Scientist: The target is the DUF7320 domain-containing protein from Marfavirus: MYSDKTFTTSEFAELIPKFAQSLINKISERNPNAKLNVTQETPASYLFTVKGFKLEYYLIELLPNNHIQSTSVYAF

The starting antibody Fv, with each chain numbered sequentially, is: VH: QVQLVQSGAEVKKPGASVKVSCKASGYSLSNDFTNWVRQAPGQGLEWMGLILKPADVTNYAQKLQGRVTMTTDTSTSTAYMELRSLRSDDTAVYYCARMDVRSGRPYWGQGTLVTVSS VL: DIQMTQSPSSLSASVGDRVTITCKASQNIEKLVGWYQQKPGKAPKRLIYSASNLASGVPSRFSGSGSGTEFTLTISNLQPEDFATYYCQQQLSESPTFGQGTKLEIK

Backbone model:
């Protein structure tokens, strides 16, 4: 995922709770027992951890060019 | 530049515990996965569990539930695996495999032989 | 747990050969499989992730394919350094499990 717009760090931080809510809403439709944890790594990066039937990890970043990027990450 | 060094070989008696360490150097551990995998002599690989810090996610293999604890010490970049109530069939080489979330590349320790004998 | 069954359990081949190792999952695991190489006395090394993606630094003679329940690792133009034991691993569940291994020996 790669955003069409640029964002400031402040705008990015304000979006994180909205991204988290959107993600848990989607996941709960498929798996009501899924849990989401959000860990801030830096002011420009957050790790979303989803624990359900499988473990899923998403790195949400504000890139140096001020676009937001979301990538899937695997544990092993 | 990333290097994982595990603690030295151990000989234990049945019923004892062992704690194996896995120290990382060459990168900062803000978020990383630490998997532990063991291999009995002449046997295949067996996944034991993982820990992700600081998110406090831990998952252990079902057969080891209640006997294993995985922890990390971020100040020393060291992961630990403790196995309690040891049995002879716990004799194995124990590997740590660590991956920084950002890079997605796993690194493996050299392995630690744990021998459980009466 | 999701069980991974490899075949064959062992295989002999000559340098230059093309070999194929198969792994079957007990349920659909999409493309969430890794392949590992292990030499005696050494830690495993990741070759393939997500069924078909070559890990960094792995020679292009290694390839993976499959989805669902059947997966293959293919080694073309077999080299002396390729004689090792190979493992598949499912990465779908919270308890990722390994296949039992395939020992590749020089003929």

Colleague: All the structures and outcomes here are computed predictions, and none has been checked by experiment.

Scientist: What does VH L52M do in CDR-H2?

Colleague: The variant is neither a better nor a poorer predicted binder, so the starting design remains the baseline. Methionine is a more flexible hydrophobic residue than leucine, but neither design has a reliable placement on the target, leaving no contacts to interpret.

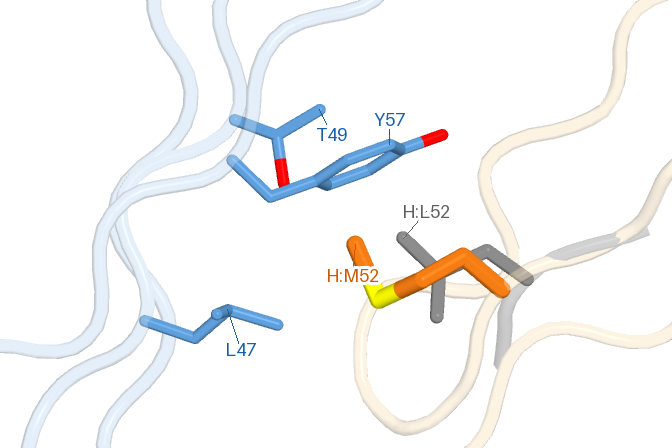
VH L52M is shown with target Leu47, Thr49 and Tyr57, with the old side chain gray, the new one orange and target residues blue. Throughout, dashed lines are the polar contacts of just the one model drawn; only those that persist from model to model count as bonds in the text.

Scientist: And VH N35K, in CDR-H1?

Colleague: That gives a poorer predicted binder and is dropped. A short neutral amide becomes a long, positively charged side chain, but the complex is still too uncertain to show why that hurts.

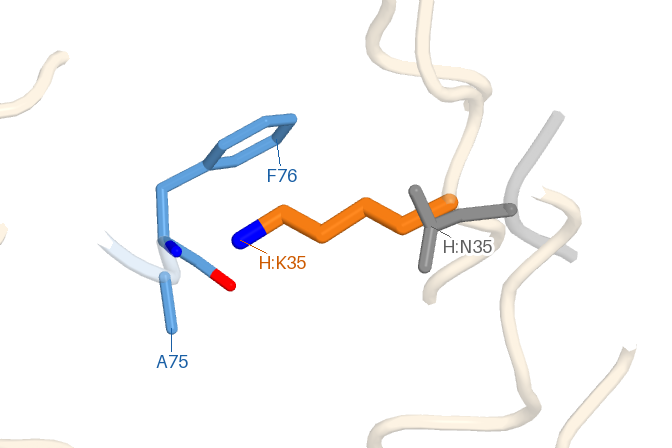
VH N35K is shown with target Ala75 and Phe76.

Scientist: What about VL L32R, in CDR-L1?

Colleague: It is a better predicted binder and becomes the baseline. The antibody now takes up a well-defined position, with VL Arg32 hydrogen bonding to the backbone of target Leu55 and lying against target Lys54. That puts positive charges close together, but the backbone bond and packing may outweigh the repulsion.

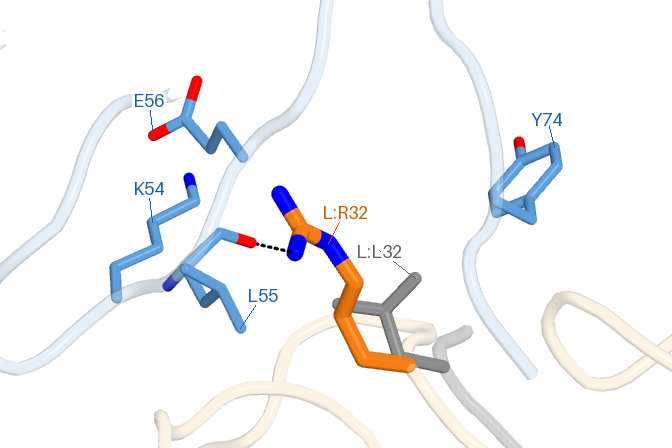
VL L32R appears with target Lys54, Leu55, Glu56 and Tyr74.

Scientist: How does VH P54L fare in CDR-H2?

Colleague: The result is a better predicted binder, and the mutation is carried forward. Proline has no lasting contact with the target, whereas leucine rests against Thr39 and Glu41 on a target strand. Its reach seems to compensate for losses nearby: VH Leu52 leaves target Leu47, VH Ala55 loosens from target Thr39, and the VH Thr58 backbone loses its hydrogen bond to target Lys51.

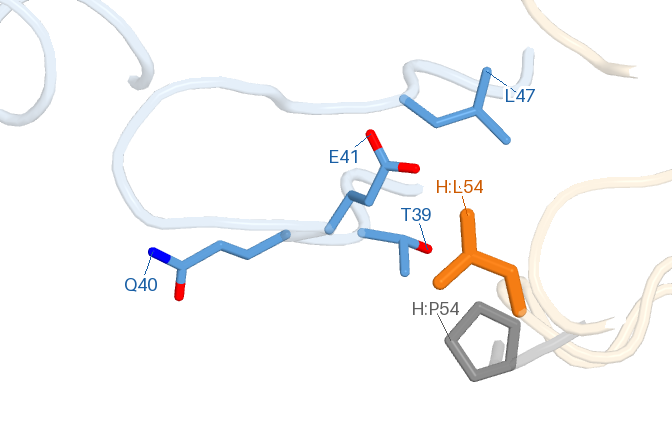
VH P54L is drawn with target Thr39, Gln40, Glu41 and Leu47.

Scientist: And next door, VH A55S?

Colleague: It is a comparable predicted binder, so alanine stays. Alanine only grazes target Asn37, Thr39, Leu47 and Thr49. Serine hydrogen bonds to target Thr39 and, through its backbone, to target Asn37. These bonds may merely repay the cost of taking polar groups out of water.

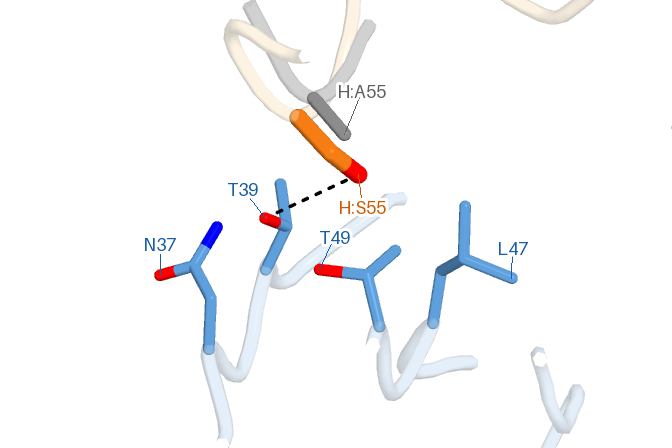
VH A55S is shown with target Asn37, Thr39, Leu47 and Thr49.

Scientist: What happens with VL Q91Y, in CDR-L3?

Colleague: As a predicted binder it is about level with the baseline, which stands. Glutamine just brushes target Phe76, while the new tyrosine and VL Arg32 both settle against target Tyr74. However, VH Met99 loses its packing on that same residue, and VH Phe33 and VH Val101 lose theirs on target Val73. The gains and losses probably cancel.

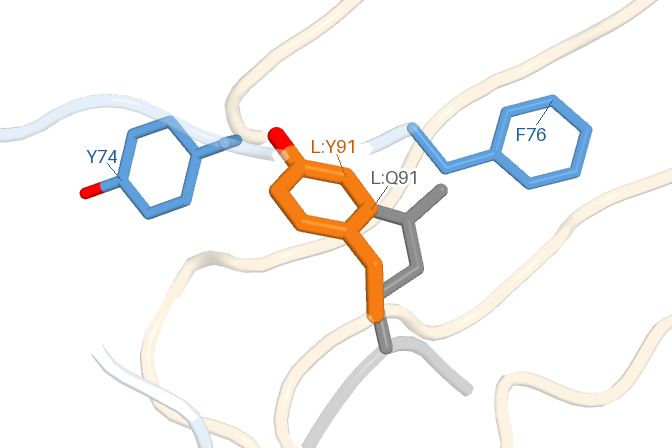
VL Q91Y appears with target Tyr74 and Phe76.

Scientist: What about VH R102G, in CDR-H3?

Colleague: This variant is a poorer predicted binder and is set aside. Arginine forms salt bridges with target Glu41 and Glu61 and lies against target Leu59. Glycine keeps only a faint contact with that leucine, and VH Val101 loosens from target Val73. Losing the charge pairing is the likely cause, perhaps along with a floppier loop.

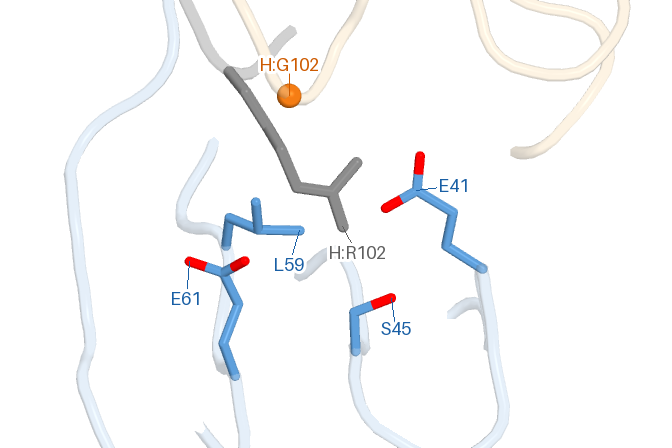
VH R102G is drawn with target Glu41, Ser45, Leu59 and Glu61.

Scientist: How does VL Q91I compare?

Colleague: It makes a similar predicted binder and is not kept. Isoleucine exchanges glutamine's light touch on target Phe76 for packing against target Tyr74. Again VH Met99 gives up that tyrosine and VH Val101 eases off target Val73, so the packing seems only to be redistributed.

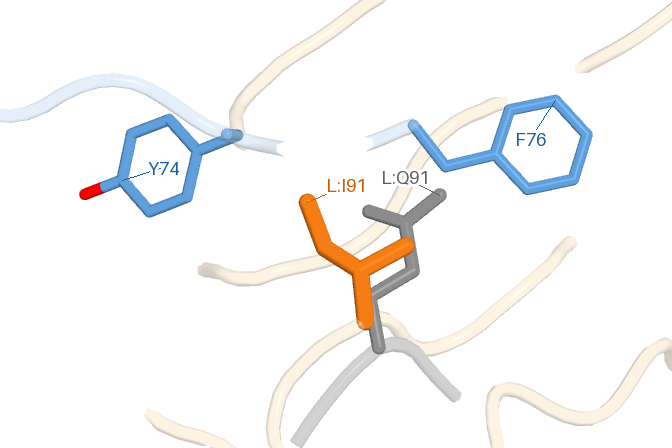
VL Q91I is shown with target Tyr74 and Phe76.

Scientist: And VL Q91V?

Colleague: Predicted binding is essentially unchanged, so glutamine remains. Valine sits more snugly against target Phe76, but VH Met99 loses its contact with target Tyr74. Tyrosine, isoleucine and valine all incur that loss, which may be why their added hydrophobic surface brings no benefit.

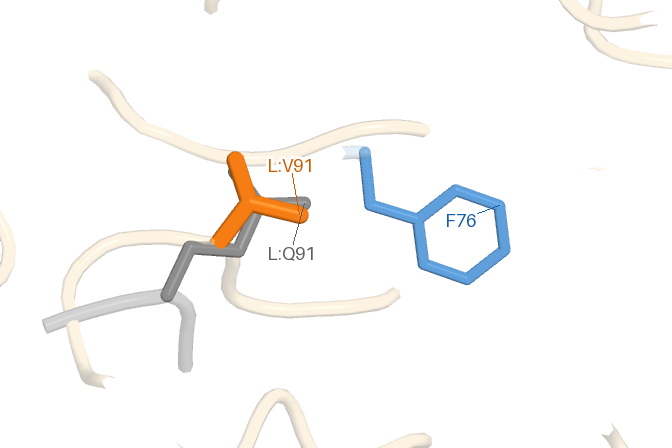
VL Q91V appears with target Phe76.

Scientist: What does VH V57L do in CDR-H2?

Colleague: It yields a better predicted binder, which becomes the baseline. Valine scarcely reaches target Thr49 and Tyr57, while the longer leucine presses against target Lys51 and Tyr57. The VH Thr58 backbone regains its hydrogen bond to target Lys51, VH Asn59 bonds to that lysine too, and VL Ile2 meets target Phe53. VH Asn31 loses packing against target Glu41, but overall the loop appears better seated.

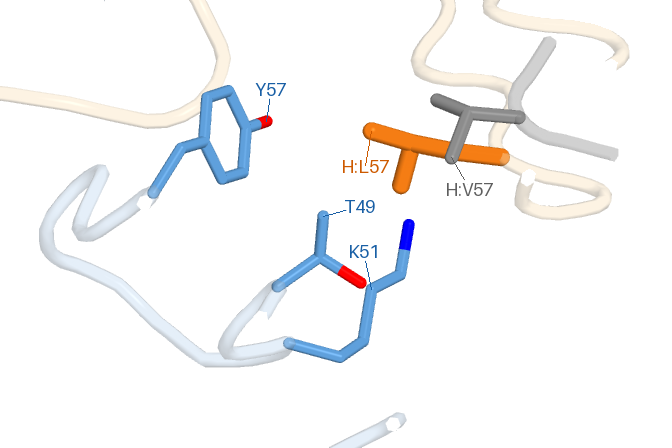
VH V57L is drawn with target Thr49, Lys51 and Tyr57.

Scientist: And VH N59P, in the same loop?

Colleague: Proline makes it a poorer predicted binder, so asparagine stays. Asparagine's hydrogen bond to target Lys51 disappears, and proline makes no stable contact. The VH Thr58 backbone also releases that lysine, while VL Ile2 and VL Ser93 come off target Phe53. New contacts elsewhere, including a salt bridge from VL Glu94 to target Lys51, apparently cannot make up for this.

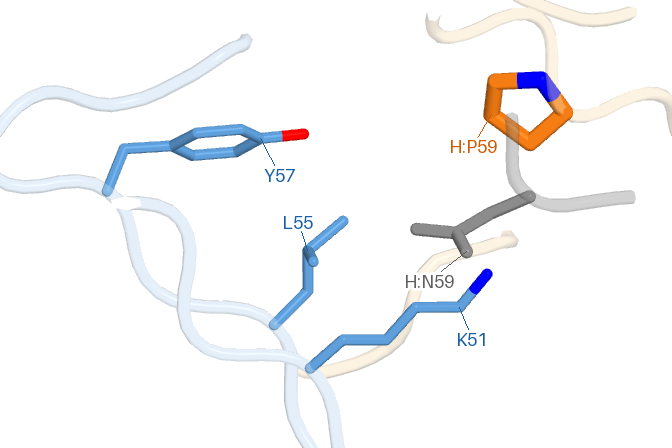
VH N59P is shown with target Lys51, Leu55 and Tyr57.

Scientist: How about VH F33I, in CDR-H1?

Colleague: It is a poorer predicted binder and is discarded. The phenylalanine ring spans target Tyr57, Val73 and Ala75, whereas isoleucine misses the valine. Target Phe53 also loses its packing with VL Ile2 and VL Ser93 and its backbone hydrogen bond with VL Glu94. Although VH Asn31 and VH Leu52 gain packing, the broad ring seems to support the wider interface better.

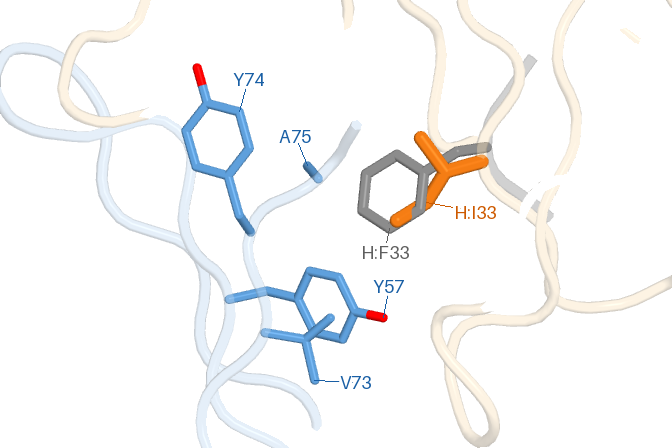
VH F33I appears with target Tyr57, Val73, Tyr74 and Ala75.

Scientist: What comes of VL R32Y?

Colleague: A poorer predicted binder results, so arginine is retained. Tyrosine removes the like-charge pairing, and both packs against and hydrogen bonds to target Lys54, but it lacks arginine's bond to the target Leu55 backbone. VH Thr58 and VH Asn59 also lose their bonds to target Lys51, which pairs with VL Glu94 instead. The lost hydrogen bonds may matter more than the relief from repulsion.

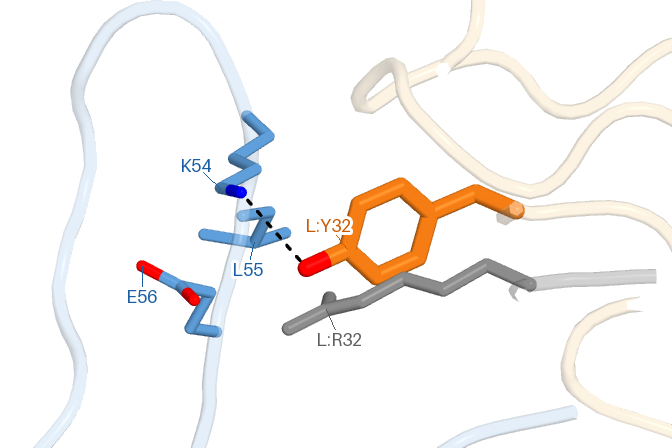
VL R32Y is drawn with target Lys54, Leu55 and Glu56.

Scientist: And VH V101I, in CDR-H3?

Colleague: This one is a better predicted binder and takes over as the baseline. In the preceding baseline, valine only skims target Val73; isoleucine, larger by a methylene group, packs against it. VH Asn59 also gains a hydrogen bond to target Tyr57. Filling a small hydrophobic gap while keeping the branched shape plausibly explains the gain.

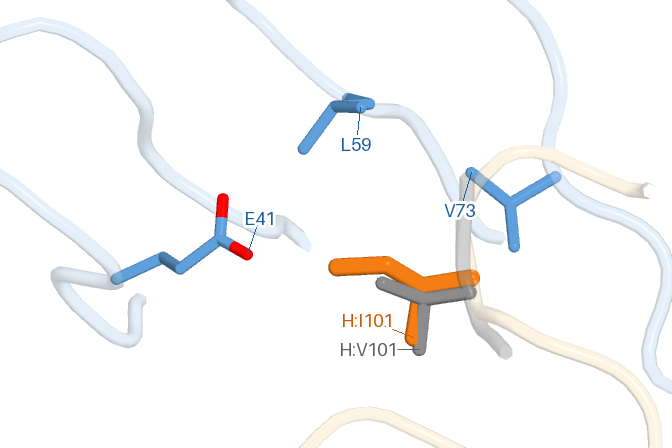
VH V101I is shown with target Glu41, Leu59 and Val73.

Scientist: What does VH R102K do?

Colleague: Lysine gives a poorer predicted binder and is not adopted. It preserves the salt bridge to target Glu41 and the packing on target Leu59, but loses target Glu61. Arginine's broad guanidinium group is probably better at spanning those glutamates. VH Thr58 and VH Asn59 lose their hydrogen bonds to the target as well, and gains such as a salt bridge from VL Arg32 to target Glu56 do not seem to compensate.

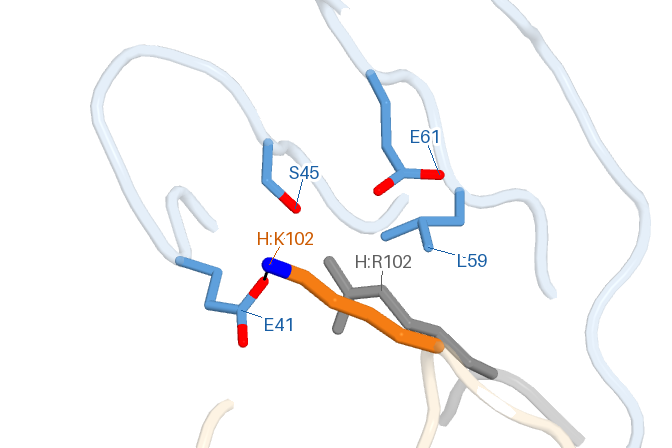
VH R102K appears with target Glu41, Ser45, Leu59 and Glu61.

Scientist: And VH R102Y?

Colleague: The variant is a poorer predicted binder, leaving the baseline unchanged. Tyrosine hydrogen bonds to target Glu41 and Ser45 and lies against them and target Leu59 and Glu61, but being neutral it cannot form arginine's salt bridges. VL gains contacts with target Tyr74 and Phe76, while the VH Thr58 and VH Asn59 hydrogen bonds again disappear. Extra packing seems an inadequate substitute for charge pairing here.

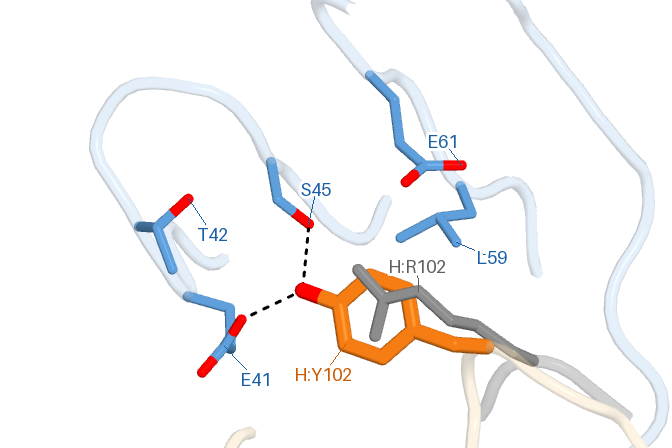
VH R102Y is drawn with target Glu41, Thr42, Ser45, Leu59 and Glu61.

Scientist: Which design is best overall?

Colleague: The one combining VL L32R with VH P54L, V57L and V101I. It is a far better predicted binder than the starting design, with a confidently modelled interface. Its sequence is: VH: QVQLVQSGAEVKKPGASVKVSCKASGYSLSNDFTNWVRQAPGQGLEWMGLILKLADLTNYAQKLQGRVTMTTDTSTSTAYMELRSLRSDDTAVYYCARMDIRSGRPYWGQGTLVTVSS VL: DIQMTQSPSSLSASVGDRVTITCKASQNIEKRVGWYQQKPGKAPKRLIYSASNLASGVPSRFSGSGSGTEFTLTISNLQPEDFATYYCQQQLSESPTFGQGTKLEIK

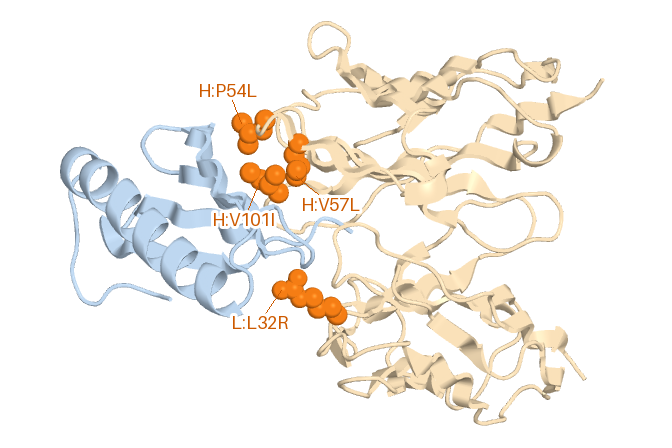
The whole final complex is shown with the target pale blue, the binder pale orange and the side chains that differ from the start as orange spheres.

Scientist: So what does this target want from a binder?

Colleague: The predictions favor arginine at VH 102 to bridge target Glu41 and Glu61, and arginine at VL 32 to reach the target Leu55 backbone. They favor hydrophobic side chains large enough to meet the surface: VH Leu54 against target Thr39 and Glu41, VH Leu57 against target Lys51 and Tyr57, VH Ile101 against target Val73, and the VH Phe33 ring across target Tyr57, Val73 and Ala75.

Around these, the modelled interface has VH Thr58 and VH Asn59 hydrogen bonding to target Lys51, and VL Leu92 and VL Glu94 pairing with the backbone of target Leu55 and Phe53, respectively. The target's terminal Phe76 nestles among VH Asn35, VH Trp47, VH Met99, VL Gln89 and VL Gln91.

The predictions disfavor glycine, lysine or tyrosine at VH 102, proline at VH 59, isoleucine at VH 33, tyrosine at VL 32 and, in the starting design, lysine at VH 35. They are indifferent to the mutations tried at VH 55 and VL 91, so any new contact should be weighed against what it displaces.